# Designing a minibinder against the tRNA methyltransferase TrmJ

The target is tRNA (cytidine/uridine-2'-O-)-methyltransferase TrmJ, possibly just one domain of it.

Target sequence: MGENIGATARVMSNFGCCNLRIVNPRDGWPNQKALEMAVHGKFVVEQAEIFQDIRSAIADISYLIATTANTRYLAKTVNGPSDSVQKIAQHLDSKHSIGLMFGRERSGLTNEEISFADEIVRIRTSRINPSLNLAQAVCIILYELSKLDQSNTNEFNLTQKATQAEISYLIKHLESELDAANFFQVPEKKEGMMQNIRNIIMRMHPHSQDVRTLRGIIKAIRKNGT

Starting binder sequence: SDEEKLATLRGKARVILDLLRRTDDVSVAIILAIKFFMVVREARRIGGSEALADLRALYPEDSSSDSDPRRERYRAAVEAILDALA

A model of the two together, with the target as the first chain:
Amino acid sequence: MGENIGATARVMSNFGCCNLRIVNPRDGWPNQKALEMAVHGKFVVEQAEIFQDIRSAIADISYLIATTANTRYLAKTVNGPSDSVQKIAQHLDSKHSIGLMFGRERSGLTNEEISFADEIVRIRTSRINPSLNLAQAVCIILYELSKLDQSNTNEFNLTQKATQAEISYLIKHLESELDAANFFQVPEKKEGMMQNIRNIIMRMHPHSQDVRTLRGIIKAIRKNGT
Amino acid sequence: SDEEKLATLRGKARVILDLLRRTDDVSVAIILAIKFFMVVREARRIGGSEALADLRALYPEDSSSDSDPRRERYRAAVEAILDALA
């Protein structure tokens, strides 16, 4: 794992990128092998922000893109690298944060982790060797980003886009009220049902005002439903 | 086409509102209200204030005090959604 992080940092430095966030690194942190593998990318490793969980790592992100080959069970927009990069380019001048999320080398992203994303980028590979090394996946995406030289019209007002923290608060509020109303009659299915609900909300691409309005609606329904 | 999309959304709204009038289940009502919010938001995006007026007409104000109060239980939430997205 440390070697893969170091290789990723090197790739990031090759493309002038320095904002690396690492969630619960398996081999601990600081990691000497990551520093050694980074070579001229040591700056990226040294500035890396370490988080214990994904929720804290993405809390300030307004538009989150997941990379995965596995799109079963989730109804999210799936784009190739070039199409997804064009959406990122539309929002590069925004005050809102855009995040690229990469999974574990062998297992990728979990369904819960994918449920946080606004969209999925799928890198097509051969059937003979369908998995990519983490640094290779990062390199492909950053290369597509390096090709951008045009601005596109903003399809929606990203400056008002809700952050992951705002959306998570809405989801927690909704979960609590559904629990209180005995919606989850089969407890083993609750986690999957909440992931599906998050996916529904994320497809709407909610603004901060949408989140506030939805929380008010939940309160109003609860008040009048007793 | 936009007209076809708006007609579909109006149909969805009609079903959701009918279900809201019939349900005693708070959790069902919450899910239905979220779905209604999504329908209204999309209709406003496509057809503006005229589309919202069409949706508001699906849930006319009942001036009769004789109506079943359970059928009006979630009117405040429905009106709040329509007002918020106007």

All structures and binding outcomes here are computer predictions, and none comes from an experiment.

## Helix 2 and the target surface around Asp210

The first design mutates the binder's valine 26 to leucine, phenylalanine 37 to asparagine and arginine 73 to serine. Next to the reference (the best design so far, here the starting one), it is predicted to bind far worse. In the reference, Val26 touches target Ala181 and Gly225, Phe37 lies against target Met204, Asp210, Thr213 and Leu214, and Arg73, on helix 4, meets target Asn224. The variant has no reliable placement. Losing the aromatic ring is a plausible cause, but three simultaneous mutations cannot be separated.

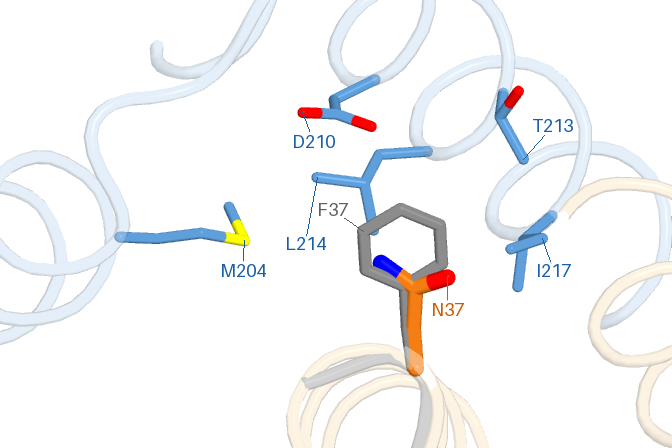
Phenylalanine 37 to asparagine, laid onto the earlier pose near target Met204, Asp210 and Leu214, with the old side chain gray, the new one orange and target residues blue. Here and below, any dashes link polar atoms that lie close in one sampled model; a bond that most other predictions lack is treated as absent in the text.

If arginine 41 is changed to glutamine, predicted binding goes down. Arg41 forms a salt bridge with target Asp210 and hydrogen bonds to the backbone of target Met204 and His205. Glutamine is shorter and uncharged, so it cannot supply the salt bridge, which may be why the model finds no dependable pose.

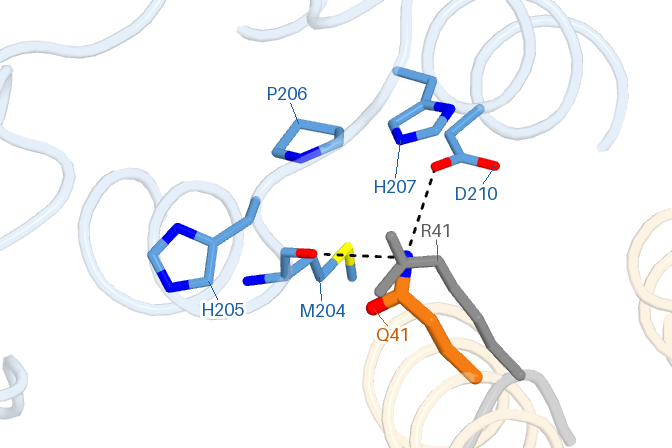
Arginine 41 to glutamine, with target Met204, His205 and Asp210.

## The Phe183 end of the interface

Mutating isoleucine 31 to valine weakens predicted binding. Ile31 only grazes target Phe183, and valine is one carbon shorter. The variant cannot be placed with confidence, a bigger consequence than that faint contact explains.

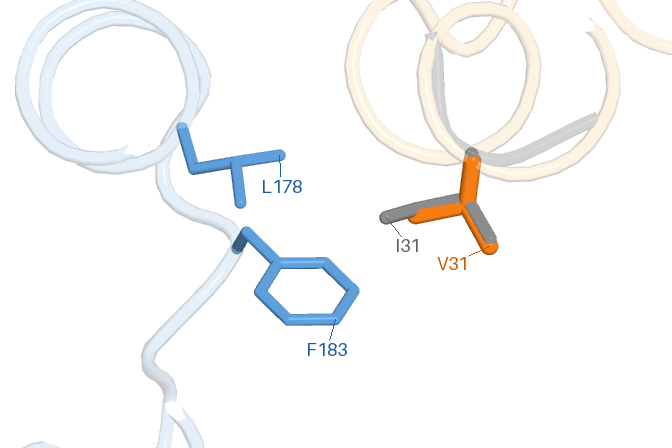
Isoleucine 31 to valine, with target Leu178 and Phe183.

With isoleucine 31 changed to leucine, predicted recognition of the target improves over the reference. Leu31 sits properly against target Phe183 and also reaches Leu178, although binder Val26 loses target Ala181. Leucine has the same size as isoleucine but branches farther from the backbone, which probably puts its bulk closer to this hydrophobic patch. This design becomes the reference.

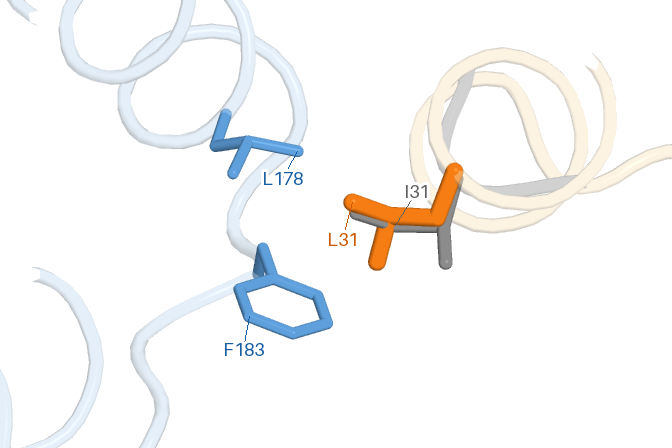
Isoleucine 31 to leucine, with target Leu178 and Phe183.

Once valine 26 is mutated to isoleucine, the binder is expected to bind about as before. Val26 now touches target Arg222 and Gly225, whereas Ile26 touches only Gly225. The extra carbon finds no new partner, and the reference keeps valine.

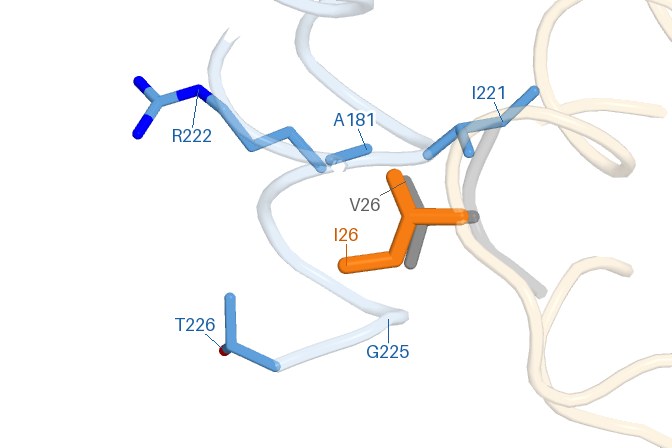
Valine 26 to isoleucine, with target Ala181, Arg222 and Gly225.

## The central face of helix 2

Compared with the reference, the phenylalanine 37 to histidine design binds far worse in the prediction. His37 gains a hydrogen bond to target Asp210 and still touches Leu214, but gives up the contacts with Met204 and Thr213. A new hydrogen bond is not automatically a gain: polar groups must shed water to form it, and the smaller ring covers less of the target.

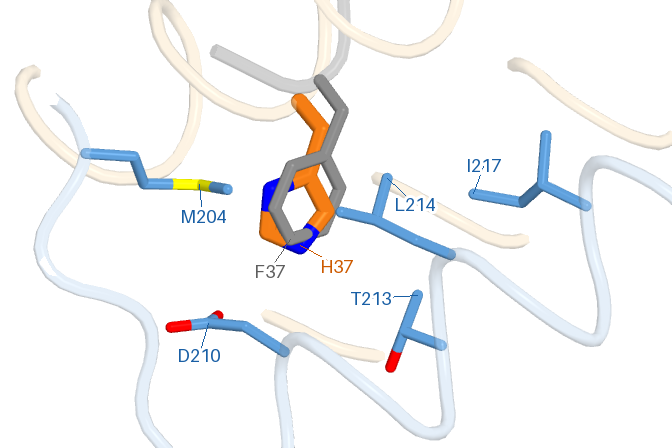
Phenylalanine 37 to histidine, with target Met204, Asp210, Thr213 and Leu214.

If phenylalanine 37 becomes glutamine, computed binding drops sharply. No convincing complex emerges, so there are no new contacts to inspect. A flexible polar amide is presumably a poor substitute for a flat hydrophobic ring between target Met204 and Leu214. The reference stays.

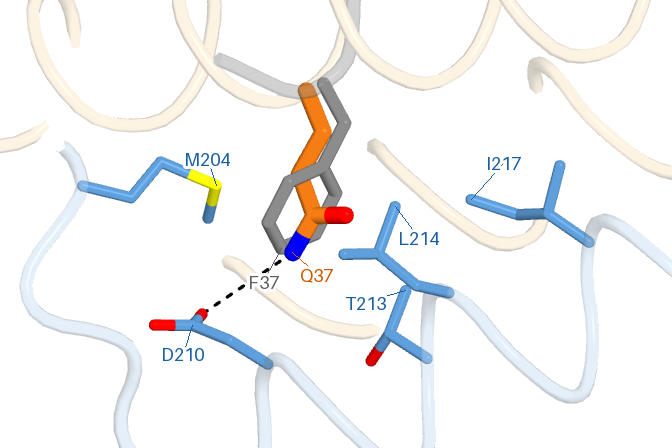
Phenylalanine 37 to glutamine, with target Met204, Asp210, Thr213 and Leu214.

Combining phenylalanine 37 to alanine, arginine 41 to methionine and tyrosine 74 to tryptophan greatly weakens predicted binding. This removes the ring and the positive charge that both meet target Asp210, and enlarges the helix 4 residue resting on target Ile221. The pose becomes uncertain. The first two positions have already proved sensitive, so little can be concluded about tryptophan.

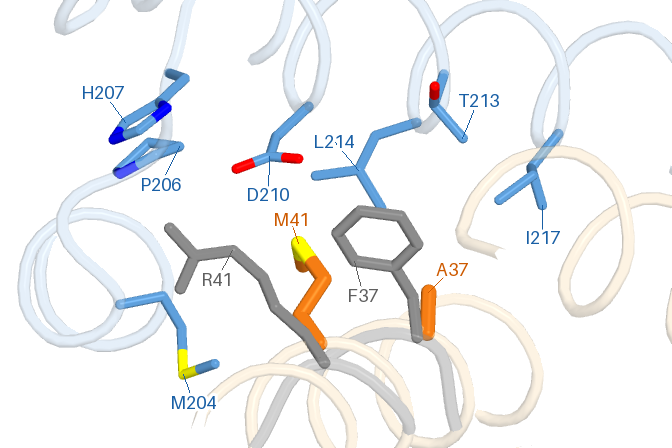
Arginine 41 to methionine and phenylalanine 37 to alanine, with target Met204, Asp210 and Leu214.

In the methionine 38 to aspartate design, modelled recognition is poorer than in the reference. Met38 lies across target Ile200 and Met204, while Asp38 reaches only Met204. Binder Phe37 also loses target Met204, and binder Leu31 loses target Leu178. A short, charged side chain is likely a poor match for these two hydrophobic neighbours, and methionine is kept.

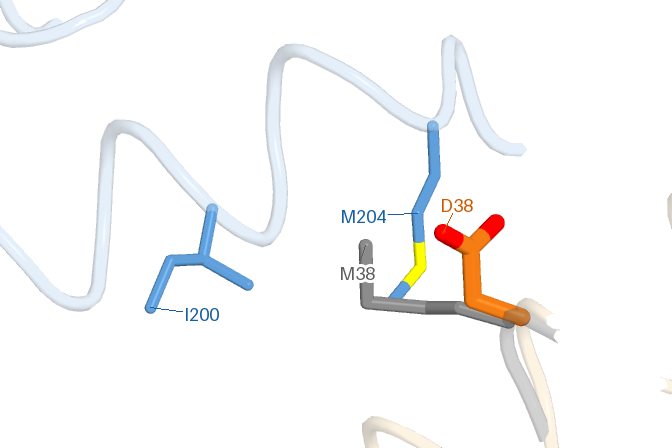
Methionine 38 to aspartate, with target Ile200 and Met204.

Once isoleucine 30 is changed to methionine, the binder is predicted to hold the target more tightly. Met30 keeps isoleucine's contacts with target Ile218 and Ile221 and adds Glu177 and Arg222. Its long, unbranched chain seems able to extend to both of these target helices, and even charged residues offer nonpolar stretches to lean on. This is the new reference.

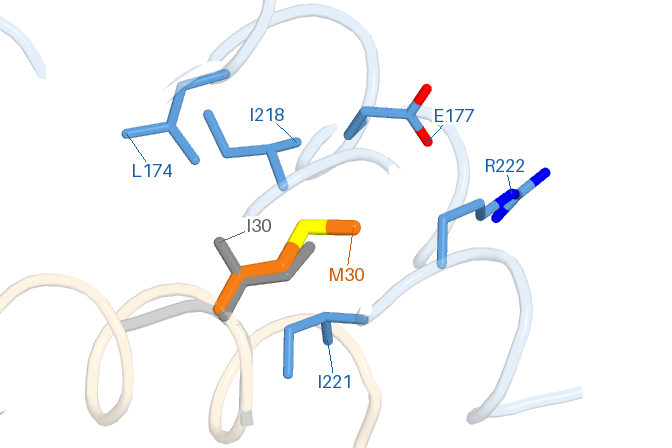
Isoleucine 30 to methionine, with target Leu174, Glu177, Ile218, Ile221 and Arg222.

The next design carries isoleucine 34 to threonine, phenylalanine 37 to histidine and arginine 45 to phenylalanine. Beside the reference, it is predicted to bind far worse. Ile34 normally touches target Leu174 and Leu214, Phe37 now reaches target Ile217 as well, and Arg45 has no consistent partner. The variant lacks a trustworthy pose. Histidine alone was already very costly, so the effects of the other two mutations remain unknown.

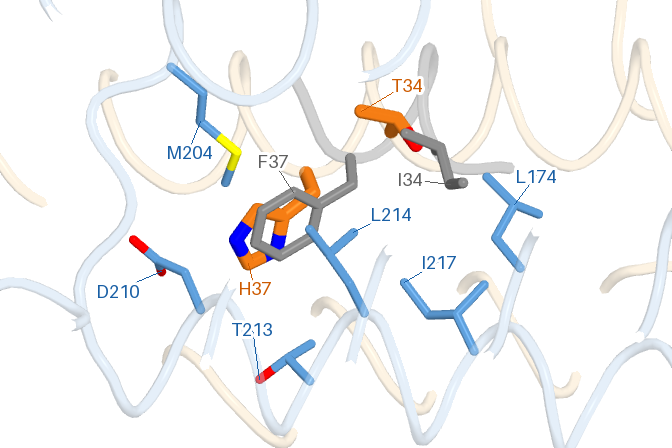
Phenylalanine 37 to histidine and isoleucine 34 to threonine, with target Leu174, Met204, Asp210 and Leu214.

If phenylalanine 37 to histidine is applied alone to this reference, predicted binding falls steeply. His37 touches target Asp210, Thr213 and Leu214, but loses Met204 and Ile217 and makes no hydrogen bond. Elsewhere, binder Leu31 loses target Leu178, and binder Arg73 shifts from target Asn224 to Lys223. Met30 evidently does not compensate for the missing phenyl ring.

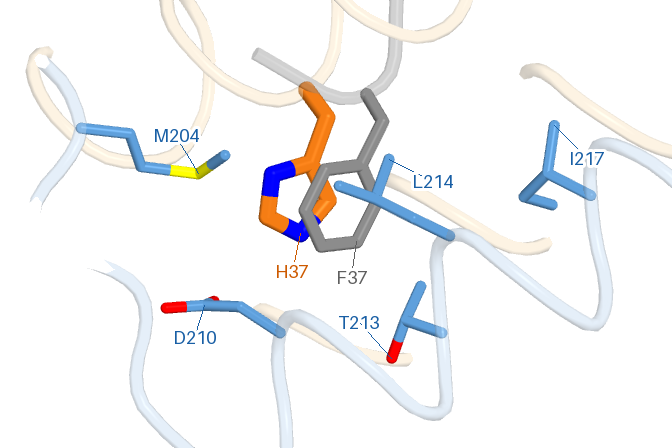
Phenylalanine 37 to histidine, with target Met204, Asp210, Leu214 and Ile217.

## The start of helix 2

Together, aspartate 25 to serine, valine 26 to isoleucine and serine 27 to glycine improve predicted binding. Position 25, in a loop, has no lasting target contact either way, and position 26 still touches target Gly225. Ser27 rested on target Phe183, whereas Gly27 lightly brushes Leu178, Ala181 and Phe183. Binder Leu31 loses target Leu178.

These contacts do not explain the gain. Glycine might let the helix settle closer, or removing a negative charge might help, but neither mutation is tested alone, and Ile26 was neutral earlier. All three pass into the reference.

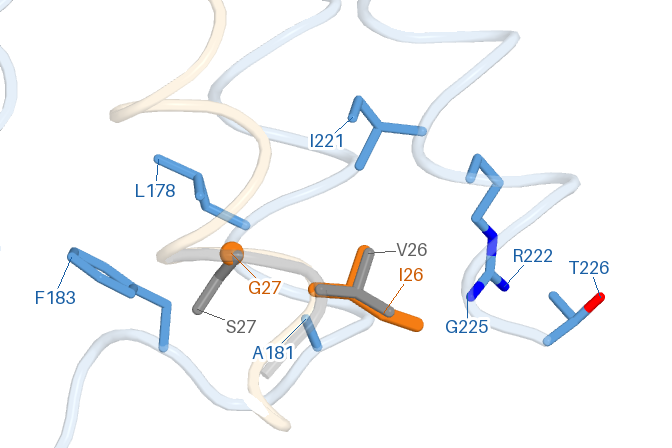
Valine 26 to isoleucine and serine 27 to glycine, with target Leu178, Ala181, Phe183 and Gly225.

## Where helices 2 and 4 meet the target's Asp210 to Ile221 stretch

In the alanine 80 to isoleucine design, predicted recognition about equals that of the reference. Ala80, on helix 4, makes no regular contact, and Ile80 only skims target Gly216, Ile217 and Ala220. The added hydrophobic bulk probably buries too little surface to matter, and it is not carried forward.

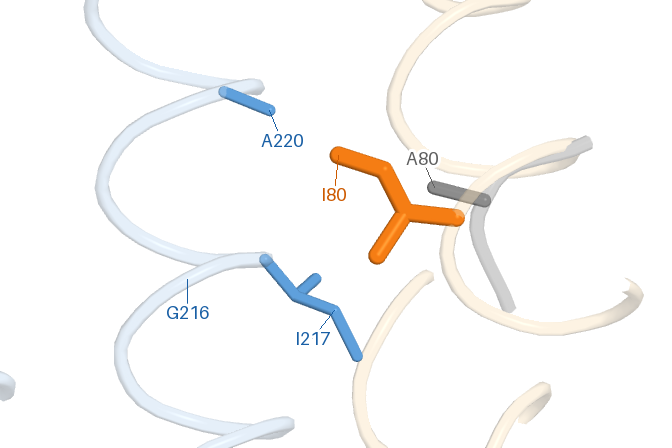
Alanine 80 to isoleucine, with target Gly216, Ile217 and Ala220.

Once phenylalanine 37 to histidine is introduced into the current reference, the binder is expected to bind more loosely. His37 hydrogen bonds to target Asp210 and keeps Thr213 and Leu214, but again misses Met204. Binder Arg73 gains a hydrogen bond to the backbone of target Ile221, while binder Ala29 and Ala33 lose contact with that residue and binder Ile26 loses target Gly225. The penalty is smaller this time, but two new hydrogen bonds apparently do not repay the lost packing.

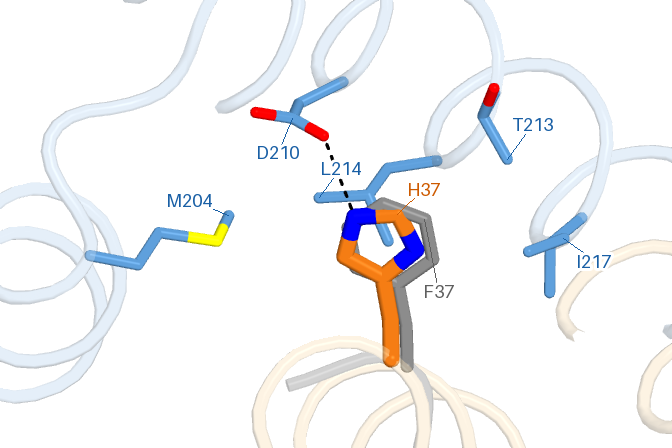
Phenylalanine 37 to histidine, with target Met204, Asp210, Thr213 and Leu214.

Next to the reference, the alanine 84 to serine design is predicted to bind about equally well. Both residues make only glancing contact with target Thr213, and the hydroxyl finds no hydrogen bond to the target. Binder Ala29 loses target Ile221 without evident cost. Alanine stays at position 84.

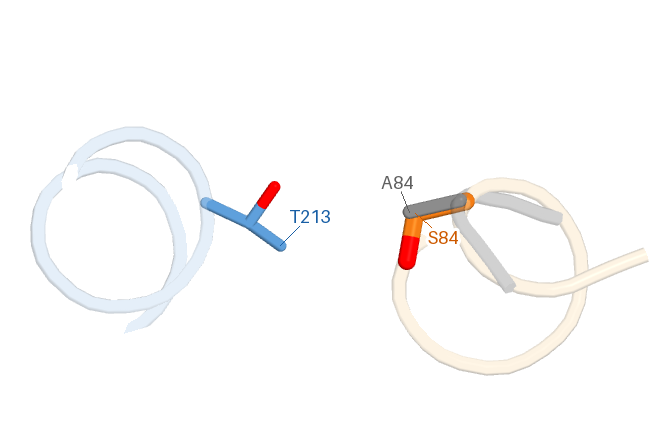
Alanine 84 to serine, with target Thr213.

If alanine 33 is mutated to valine, predicted binding goes down a long way. Val33 keeps alanine's contact with target Ile221 and adds Ile217, while binder Ala29 loses Ile221. That same loss was harmless in the previous design, so the contacts alone do not explain the drop. A reasonable inference is that valine crowds a tight spot, and its branching next to the backbone also suits a helix less well.

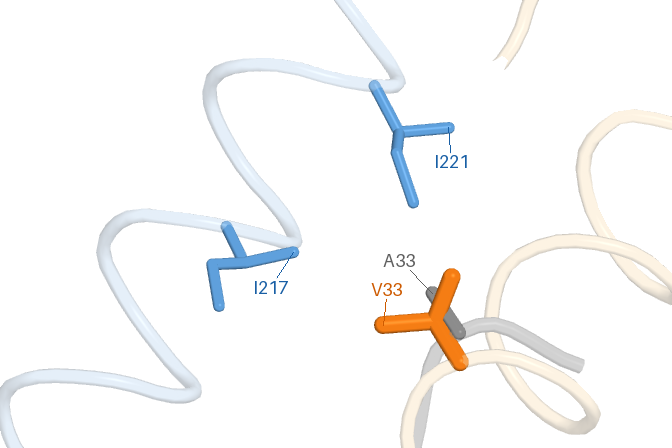
Alanine 33 to valine, with target Ile217 and Ile221.

Changing arginine 41 to glutamate greatly weakens modelled binding. The salt bridge to target Asp210 and the hydrogen bonds to the backbone of target Met204 and His205 disappear, leaving Glu41 without any persistent contact. Glutamate cannot donate those bonds and is probably repelled by Asp210. As with glutamine, the result points to a need for arginine's reach and charge.

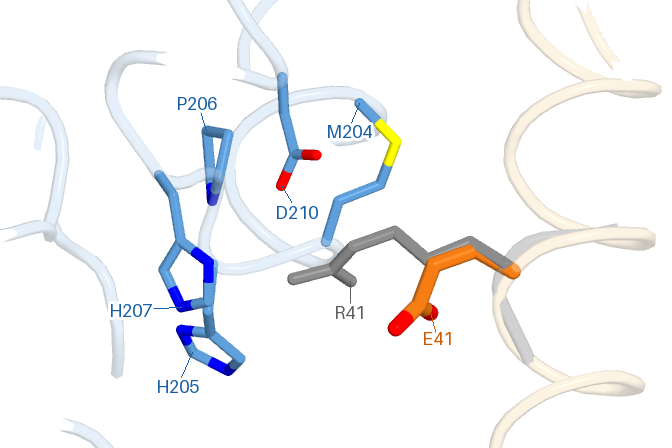
Arginine 41 to glutamate, with target Met204, His205 and Asp210.

## The whole interface

The best design overall carries aspartate 25 to serine, valine 26 to isoleucine, serine 27 to glycine, isoleucine 30 to methionine and isoleucine 31 to leucine. It is predicted to bind far better than the starting design, with a confidently modelled interface.

Final binder sequence: SDEEKLATLRGKARVILDLLRRTDSIGVAMLLAIKFFMVVREARRIGGSEALADLRALYPEDSSSDSDPRRERYRAAVEAILDALA

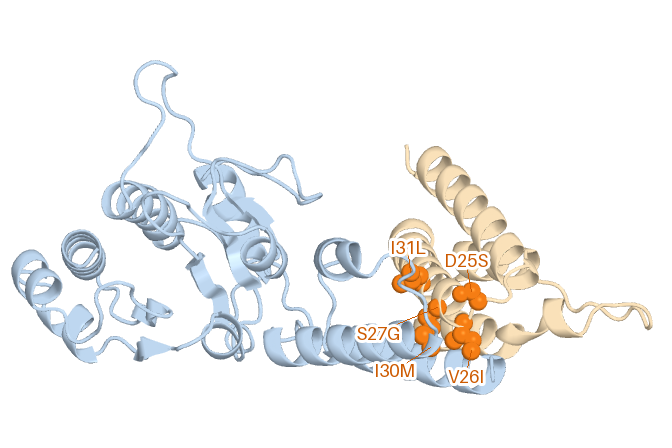
The final complex, with the target pale blue, the binder pale orange and side chains that differ from the start as orange spheres.

The predictions favor a mostly hydrophobic face on binder helix 2 with one charged anchor. Phe37 supplies a nonpolar ring between target Met204 and Leu214, and Arg41 pairs with target Asp210 and the nearby backbone. Met38 covers target Ile200 and Met204, and Ile34, never mutated alone, meets target Leu174 and Leu214.

The predicted gains come from the early part of that helix. Position 30 favors a long, flexible methionine spanning target Leu174, Glu177, Ile218, Ile221 and Arg222. Position 31 favors leucine, which ends up against target Leu174 and Phe183. Ser25, Ile26 and Gly27 are supported only as a set.

Target Ile221 is also surrounded by binder Ala29, Ala33, Tyr74 and Ala77, and the predictions favor keeping position 33 small. Helix 4 adds Arg73 against target Asn224 and Ile81 against target Ile217, while the substitutions tried at positions 80 and 84 make little difference.

The computed results argue against polar replacements for Phe37, even ones that gain a hydrogen bond, against acidic residues at positions 38 and 41, against neutralizing Arg41, and against valine at positions 31 and 33.